The target is a KAP NTPase domain-containing protein from Candidatus Nitrosopelagicus sp.

Target sequence: MKHMDVGIFNIKTLAAHVSNHIPTNKPYLIGIDGLAGSGKTTFLTKLIQVLENENLKVTVISMDRSFWKKIRTEACRESRFDSERDSVGEDYDWRRLKLEVLVPLREGKTPVGLPRGQVLVVEGCFSLRNELQEFYKLKIFTDVPRDMALIRAVDRDGEEERYWYENYWRQEENLYIRTHDPMQRAELVIDGCREIANDEVHLKLTTAFSRQLTAAADA

Starting minibinder sequence: MSDSYIKETKDEIVVVLGDLEIVIEKDKELEEGILAKTVTIKNPDGSIKKLKNRIVQLEPKKDYVWLTVFDLETGYRGIALLVKKKVKQ

Every structure here is a prediction, and all binding outcomes are inferred from these models rather than measured.

In round 1, the binder substitution A80Q is predicted to impair binding severely relative to the starting design, which remains the reference. A80 sits in a loop and rests against target R65 and S66. The variant cannot be placed reliably on the target, so its contacts are unknown, but glutamine may be too large for the site.

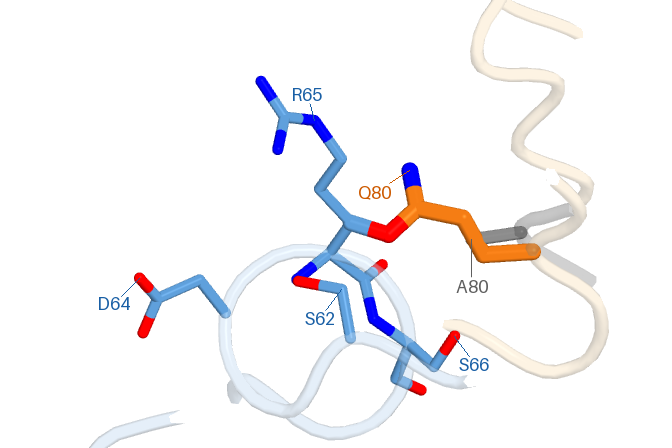
A80Q is shown near target S62, R65 and S66, with the old side chain in gray, the new one in orange and target residues in blue. Throughout, dashed lines are the polar contacts of just the one model drawn; the discussion ignores those that don't recur across predictions.

Round 2 tests R77Y+L82M, which is computed to be favorable. In strand 8, R77 lies against target R65 and S66 and hydrogen-bonds through its backbone to target R96, whereas Y77 contacts target F67 and R96. In strand 9, M82 meets target I48 where L82 met target V60. Both side chains plausibly suit their new hydrophobic neighbors, but their effects cannot be separated. The pair is carried forward.

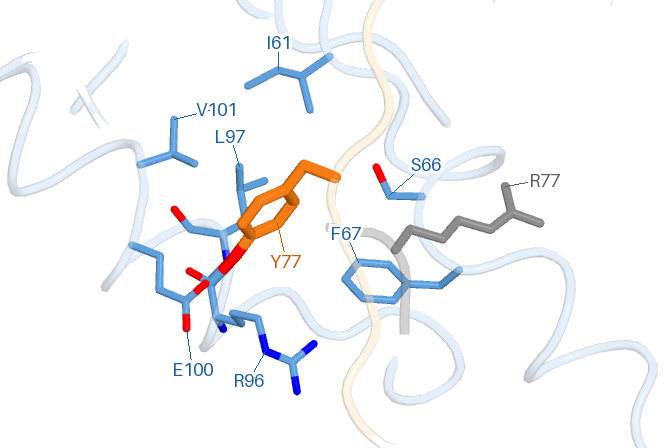
R77Y is shown with target S66, F67 and R96, the old binder overlaid on the new pose.

E59G, in round 3, is predicted to be harmful. E59 in strand 6 forms a salt bridge with target R65, while glycine makes no stable contact and the binder shifts. The lost charge pairing is a likely cause, and glycine may also loosen the strand. The reference keeps E59.

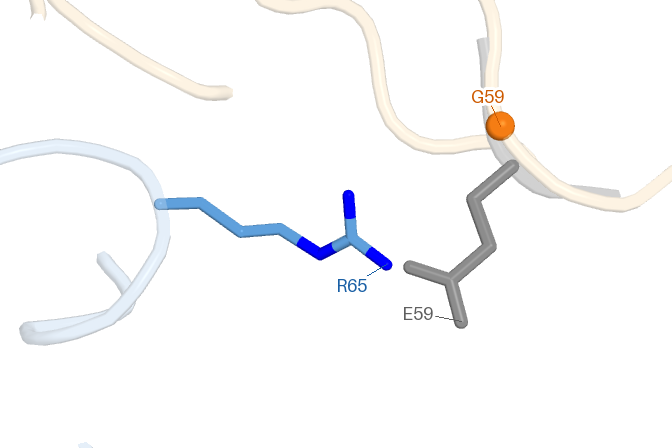
E59G is shown beside target R65.

In round 4, L20Q+A80D is computed to be strongly unfavorable and is discarded. L20 in strand 3 covers target G113, L114 and P115, and A80 now only grazes target V60. No dependable binding geometry emerges for the variant. A polar group on the nonpolar patch or a carboxylate confined at position 80 could each be responsible.

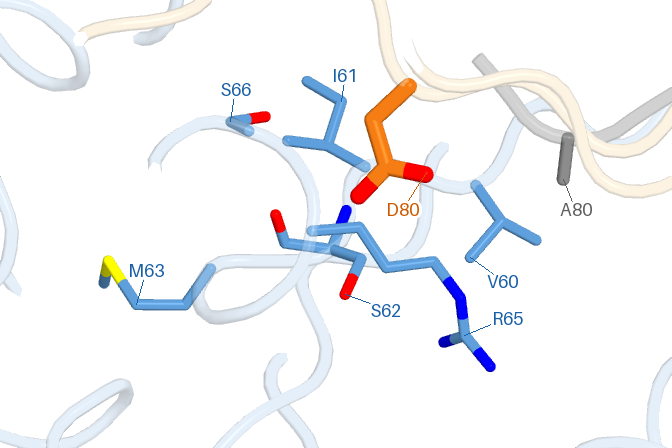
A80D is overlaid on the earlier pose near target V60, S62, R65 and S66.

Round 5 introduces E32D+A80G, which is predicted to be harmless but brings no clear gain. Loop position 32 has no stable target contact with either residue. G80 gives up the light touch on target V60 and hydrogen-bonds through its backbone to target S66. The binder shifts, bringing Y77 against target R65 and W68. Position 80 appears to tolerate a smaller residue, and the reference is unchanged.

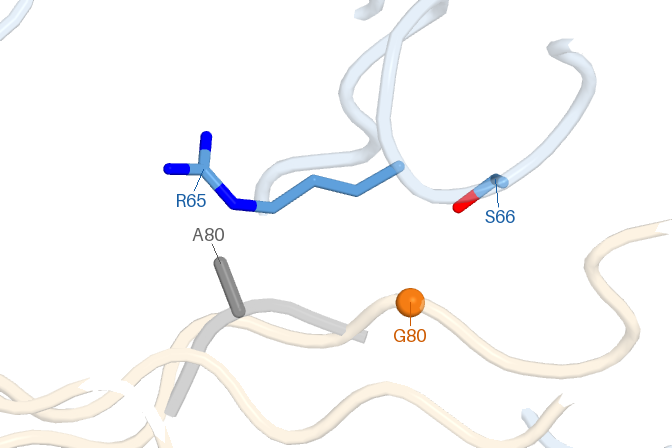
A80G is shown with target R65 and S66, the old binder overlaid on the new pose.

In round 6, D19W is predicted to impair binding. The loop residue D19 forms a salt bridge with target R116 and a hydrogen bond to its backbone. Tryptophan spreads across target K57, P115, R116 and G117 but makes neither polar interaction. As the binder moves, L17 leaves target P115 and L20 leaves target G113 and L114. New contacts from binder I41 and N43 apparently do not repay these losses, and D19 stays.

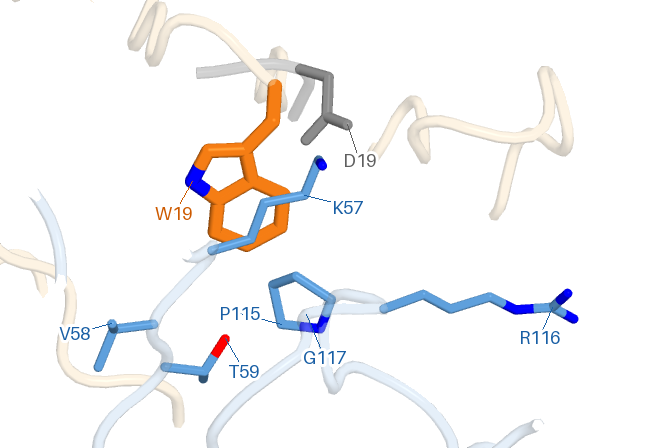
D19W is shown with target K57, P115, R116 and G117, the old binder overlaid on the new pose.

The round 7 substitution, G78Y, is computed to be unfavorable. The backbone of loop residue G78 hydrogen-bonds to target S66. Tyrosine loses that bond and only brushes target R96 in a shifted pose. Having no side chain probably lets the loop approach the target closely, and the reference retains glycine.

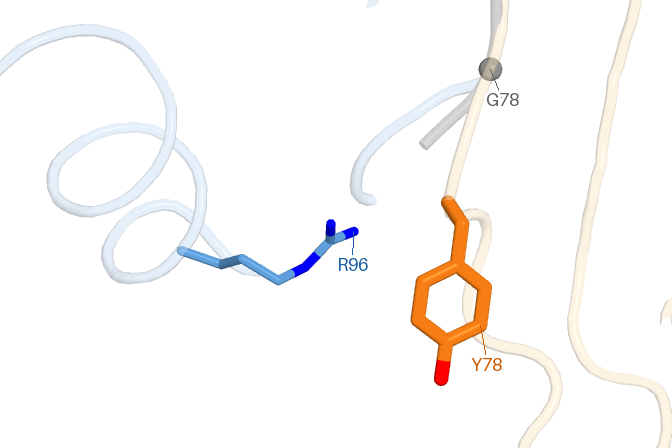
G78Y is shown beside target R96, the old binder overlaid on the new pose.

Round 8 makes P44M, which is predicted to be very harmful and is not kept. P44, in a loop, nestles against target T110, P115 and R116, with a backbone hydrogen bond to R116. The variant yields no trustworthy pose to compare. The compact, rigid proline may both fit this surface and hold the loop in shape.

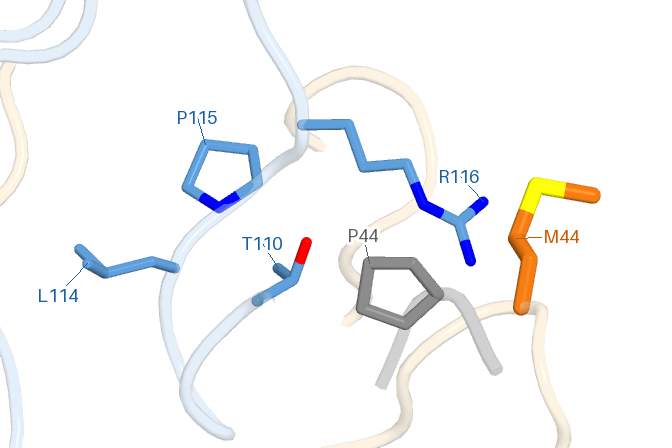
P44M is shown among target T110, L114, P115 and R116.

In round 9, Y76Q is predicted to improve binding. Y76 in strand 8 makes only marginal contact with target S66 and F67, and Q76 is similarly loose against target D93 and R96. The pose adjusts so that binder S2 reaches target K57 and Y77 trades packing against target R96 for W68. The faint contacts at position 76 do not explain the gain, which may come from this repositioning. Q76 joins the reference.

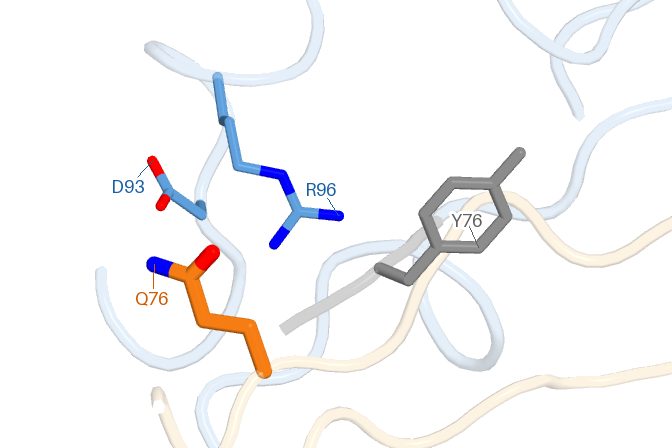
Y76Q is shown with target D93 and R96, the old binder overlaid on the new pose.

W66Y+L81V, in round 10, is computed to be highly unfavorable. W66 in strand 7 spans target V60, I61, S62 and R65, while L81 in strand 9 skims target G113 and L114. The variant's placement is too uncertain to assign contacts. Losing the broad indole ring is a plausible cause, although an effect of V81 cannot be excluded. Neither substitution is kept.

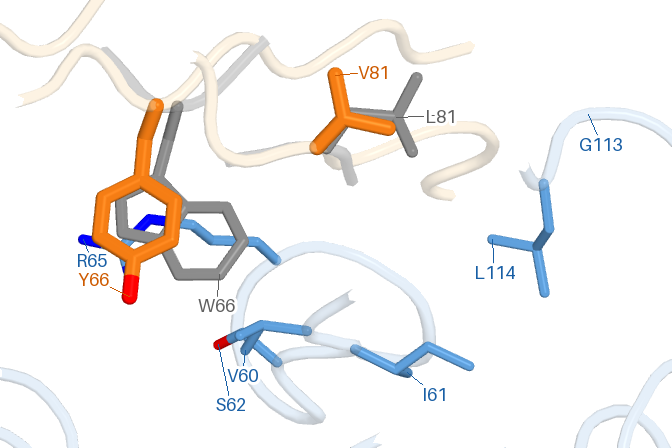
W66Y+L81V is shown with target V60, I61, S62, R65, G113 and L114.

Round 11 tests I79L, which is predicted to be harmful. The loop residue I79 fits against a hydrophobic cluster of target I61, V101 and L114, whereas leucine contacts only target G113. Binder S2 also loses target K57. Because the two side chains are isomers, the result suggests that the position of the branch matters here. I79 remains.

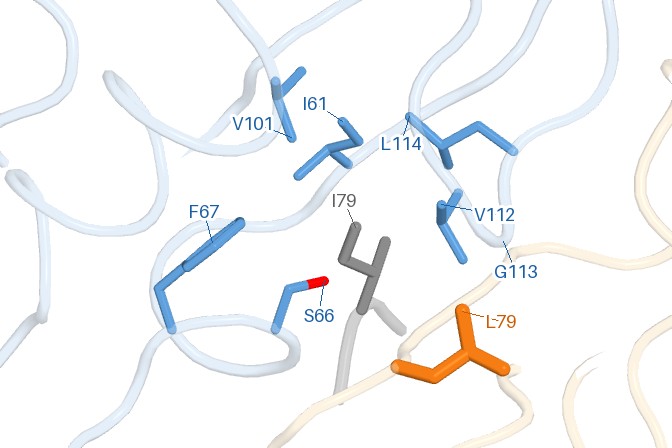
I79L is shown among target I61, V101, G113 and L114.

In round 12, Y77Q is predicted to be helpful. In the current reference, Y77 lies against target S66, W68 and K70, with a backbone hydrogen bond to target R96. Q77 still contacts target W68 and now pairs its backbone with that of target F67 and W68, while binder L81 settles against target L114. Removing the ring may let the two main chains come close enough to bond. This variant becomes the reference.

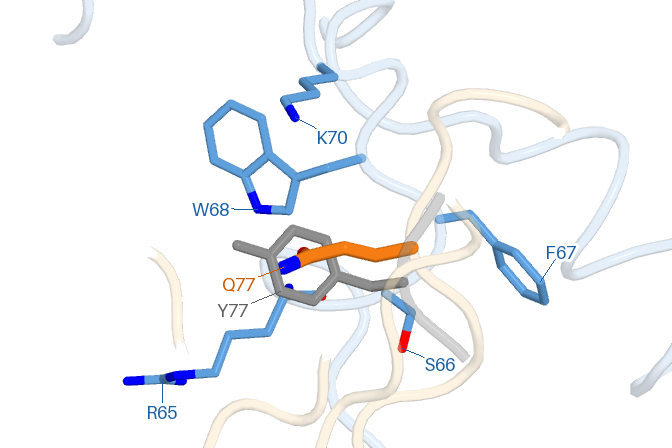
Y77Q is shown with target S66, F67, W68 and K70.

Q76A, in round 13, is predicted to impair binding. Q76 by now hydrogen-bonds to target R96, and alanine makes only glancing contact with target W68, K69 and R96. Glutamine, which is retained, seems to offer a polar group at a suitable reach, something neither alanine nor the earlier tyrosine supplies.

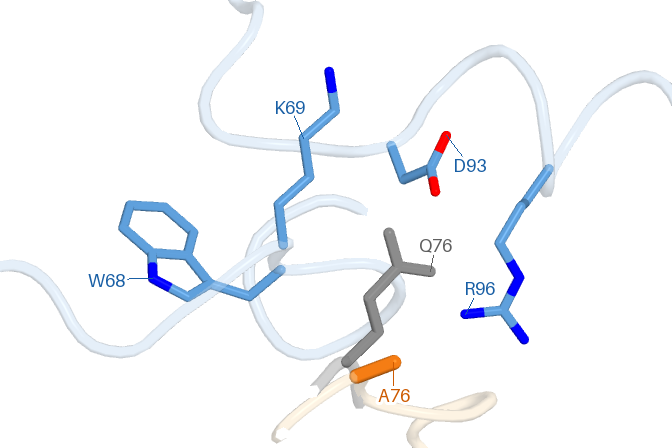
Q76A is shown near target W68, K69, D93 and R96.

Round 14 introduces F70L+Q77T, which is computed to be favorable. In strand 7, L70 rests against target K70, which F70 hardly reached. T77 preserves the main-chain pairing and adds side-chain hydrogen bonds to the backbone of target R65, F67 and W68. Nearby, binder G75 pairs with the backbone of target K70, and Q76 bonds to target D93. The short threonine side chain holds its hydroxyl near the main chain, which may reinforce the pairing, but neither substitution is tested alone. Both enter the reference.

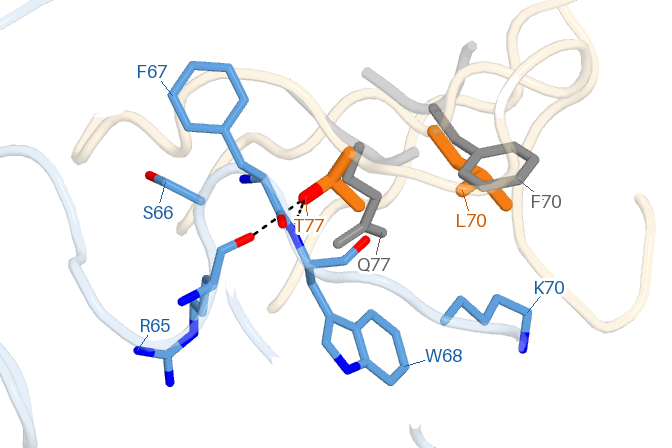
F70L+Q77T is shown with target R65, F67, W68 and K70.

In round 15, Y64F+A80L is predicted to impair binding greatly and is dropped. Y64 in strand 7 touches target T41, while F64 has no stable partner. A80 now sits against target R65 and makes backbone hydrogen bonds to target S62 and S66. Leucine contacts the same residues without those bonds, and binder T77 loses its backbone pairing with target F67. The larger residue may wedge the chains apart, though loss of the Y64 hydroxyl could contribute.

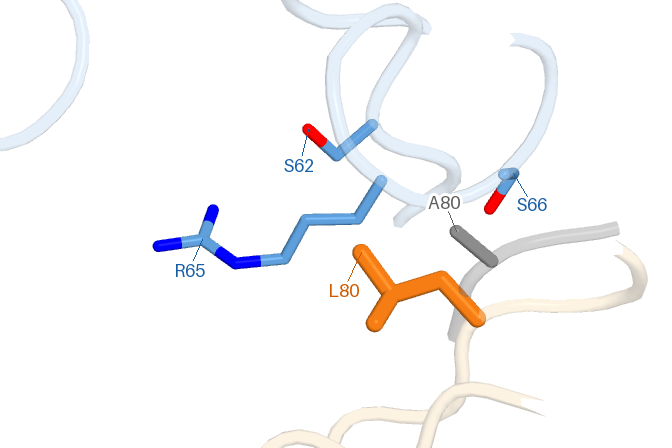
A80L is shown beside target S62, R65 and S66.

K49R, in round 16, is computed to be neutral. K49 in strand 5 grazes target V112, and arginine contacts it more fully. The charge is conserved and valine offers no polar side chain to pair with, which may be why little changes. The reference keeps K49.

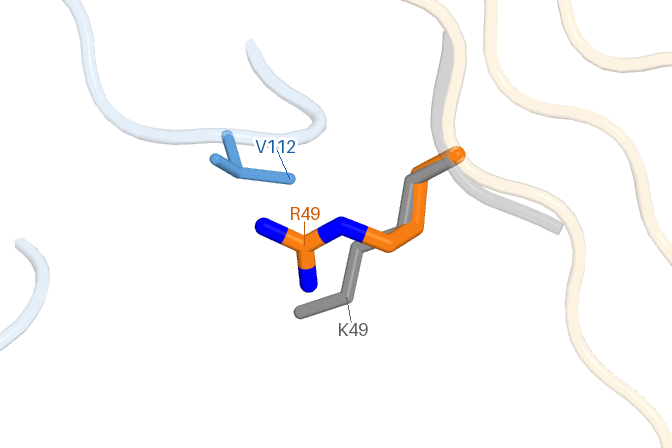
K49R is shown beside target V112.

Round 17 tests L17Y+A80T, which is predicted to be severely harmful and is not adopted. L17 in strand 2 lies against target P115, and A80 is held close to target S62, R65 and S66. No reliable complex is obtained for the variant. Crowding at position 80 would agree with the earlier rounds, but tyrosine may also fit poorly against the target proline.

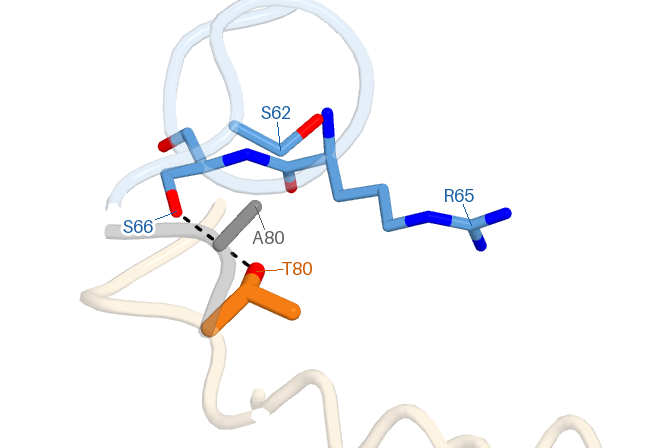
A80T is shown with target S62, R65 and S66.

In round 18, L20F+P44I is computed to be strongly unfavorable, and the reference stands. F20 still covers target G113, L114 and P115, and I44 keeps target T110, P115 and R116 while losing L114. Elsewhere, binder D19 loses its hydrogen bond to the target R116 backbone, and W66 loses target I61. These modest changes do not fully explain so large a penalty. A need for proline would match round 8, but F20 may share responsibility.

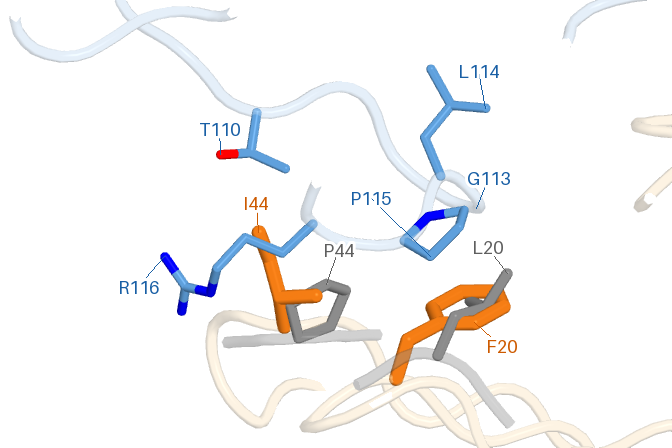
L20F+P44I is shown with target T110, G113, L114, P115 and R116.

The best design is the reference from round 14. It carries F70L+Y76Q+R77T+L82M relative to the start and is predicted to bind far better.

Final minibinder sequence: MSDSYIKETKDEIVVVLGDLEIVIEKDKELEEGILAKTVTIKNPDGSIKKLKNRIVQLEPKKDYVWLTVLDLETGQTGIALMVKKKVKQ

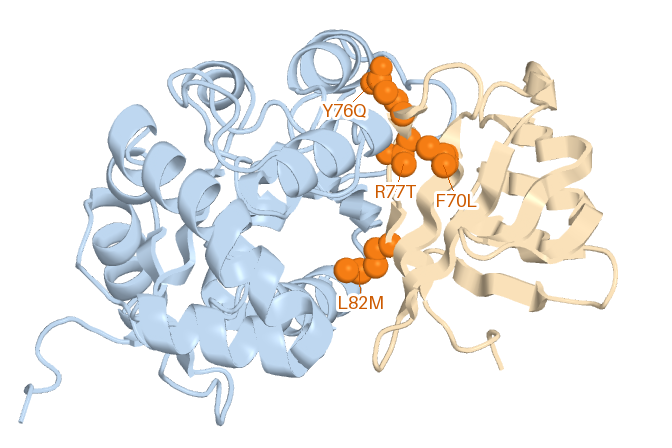
The final complex is shown with the target in pale blue, the binder in pale orange and side chains that differ from the start as orange spheres.

The predictions favor a binder whose residues 75 to 82 run closely along target V60 to K70, joined by backbone hydrogen bonds. The preferred combination has glutamine at 76 near target D93 and R96, a short hydroxyl-bearing threonine at 77, and glycine at 78. Isoleucine at 79 suits the hydrophobic cluster of target I61, F67, V101 and L114. Position 80 is best left as alanine or glycine: every variant with a larger residue there fares much worse, although only glutamine is tested alone. Binder L70 and M82 supply nonpolar contacts, with their individual benefit unresolved.

Around this segment, the models favor acidic residues at binder positions 19 and 59, paired with target R116 and R65. They also favor keeping binder L17, L20 and P44 around the target loop containing P115, and the broad W66 ring over target V60 to S62, although of these only P44 is probed separately. The changes predicted to be worth avoiding are added bulk at 78 or 80, altered branching at 79, replacement of P44, and loss of either salt bridge to the target arginines, even in exchange for a larger contact surface.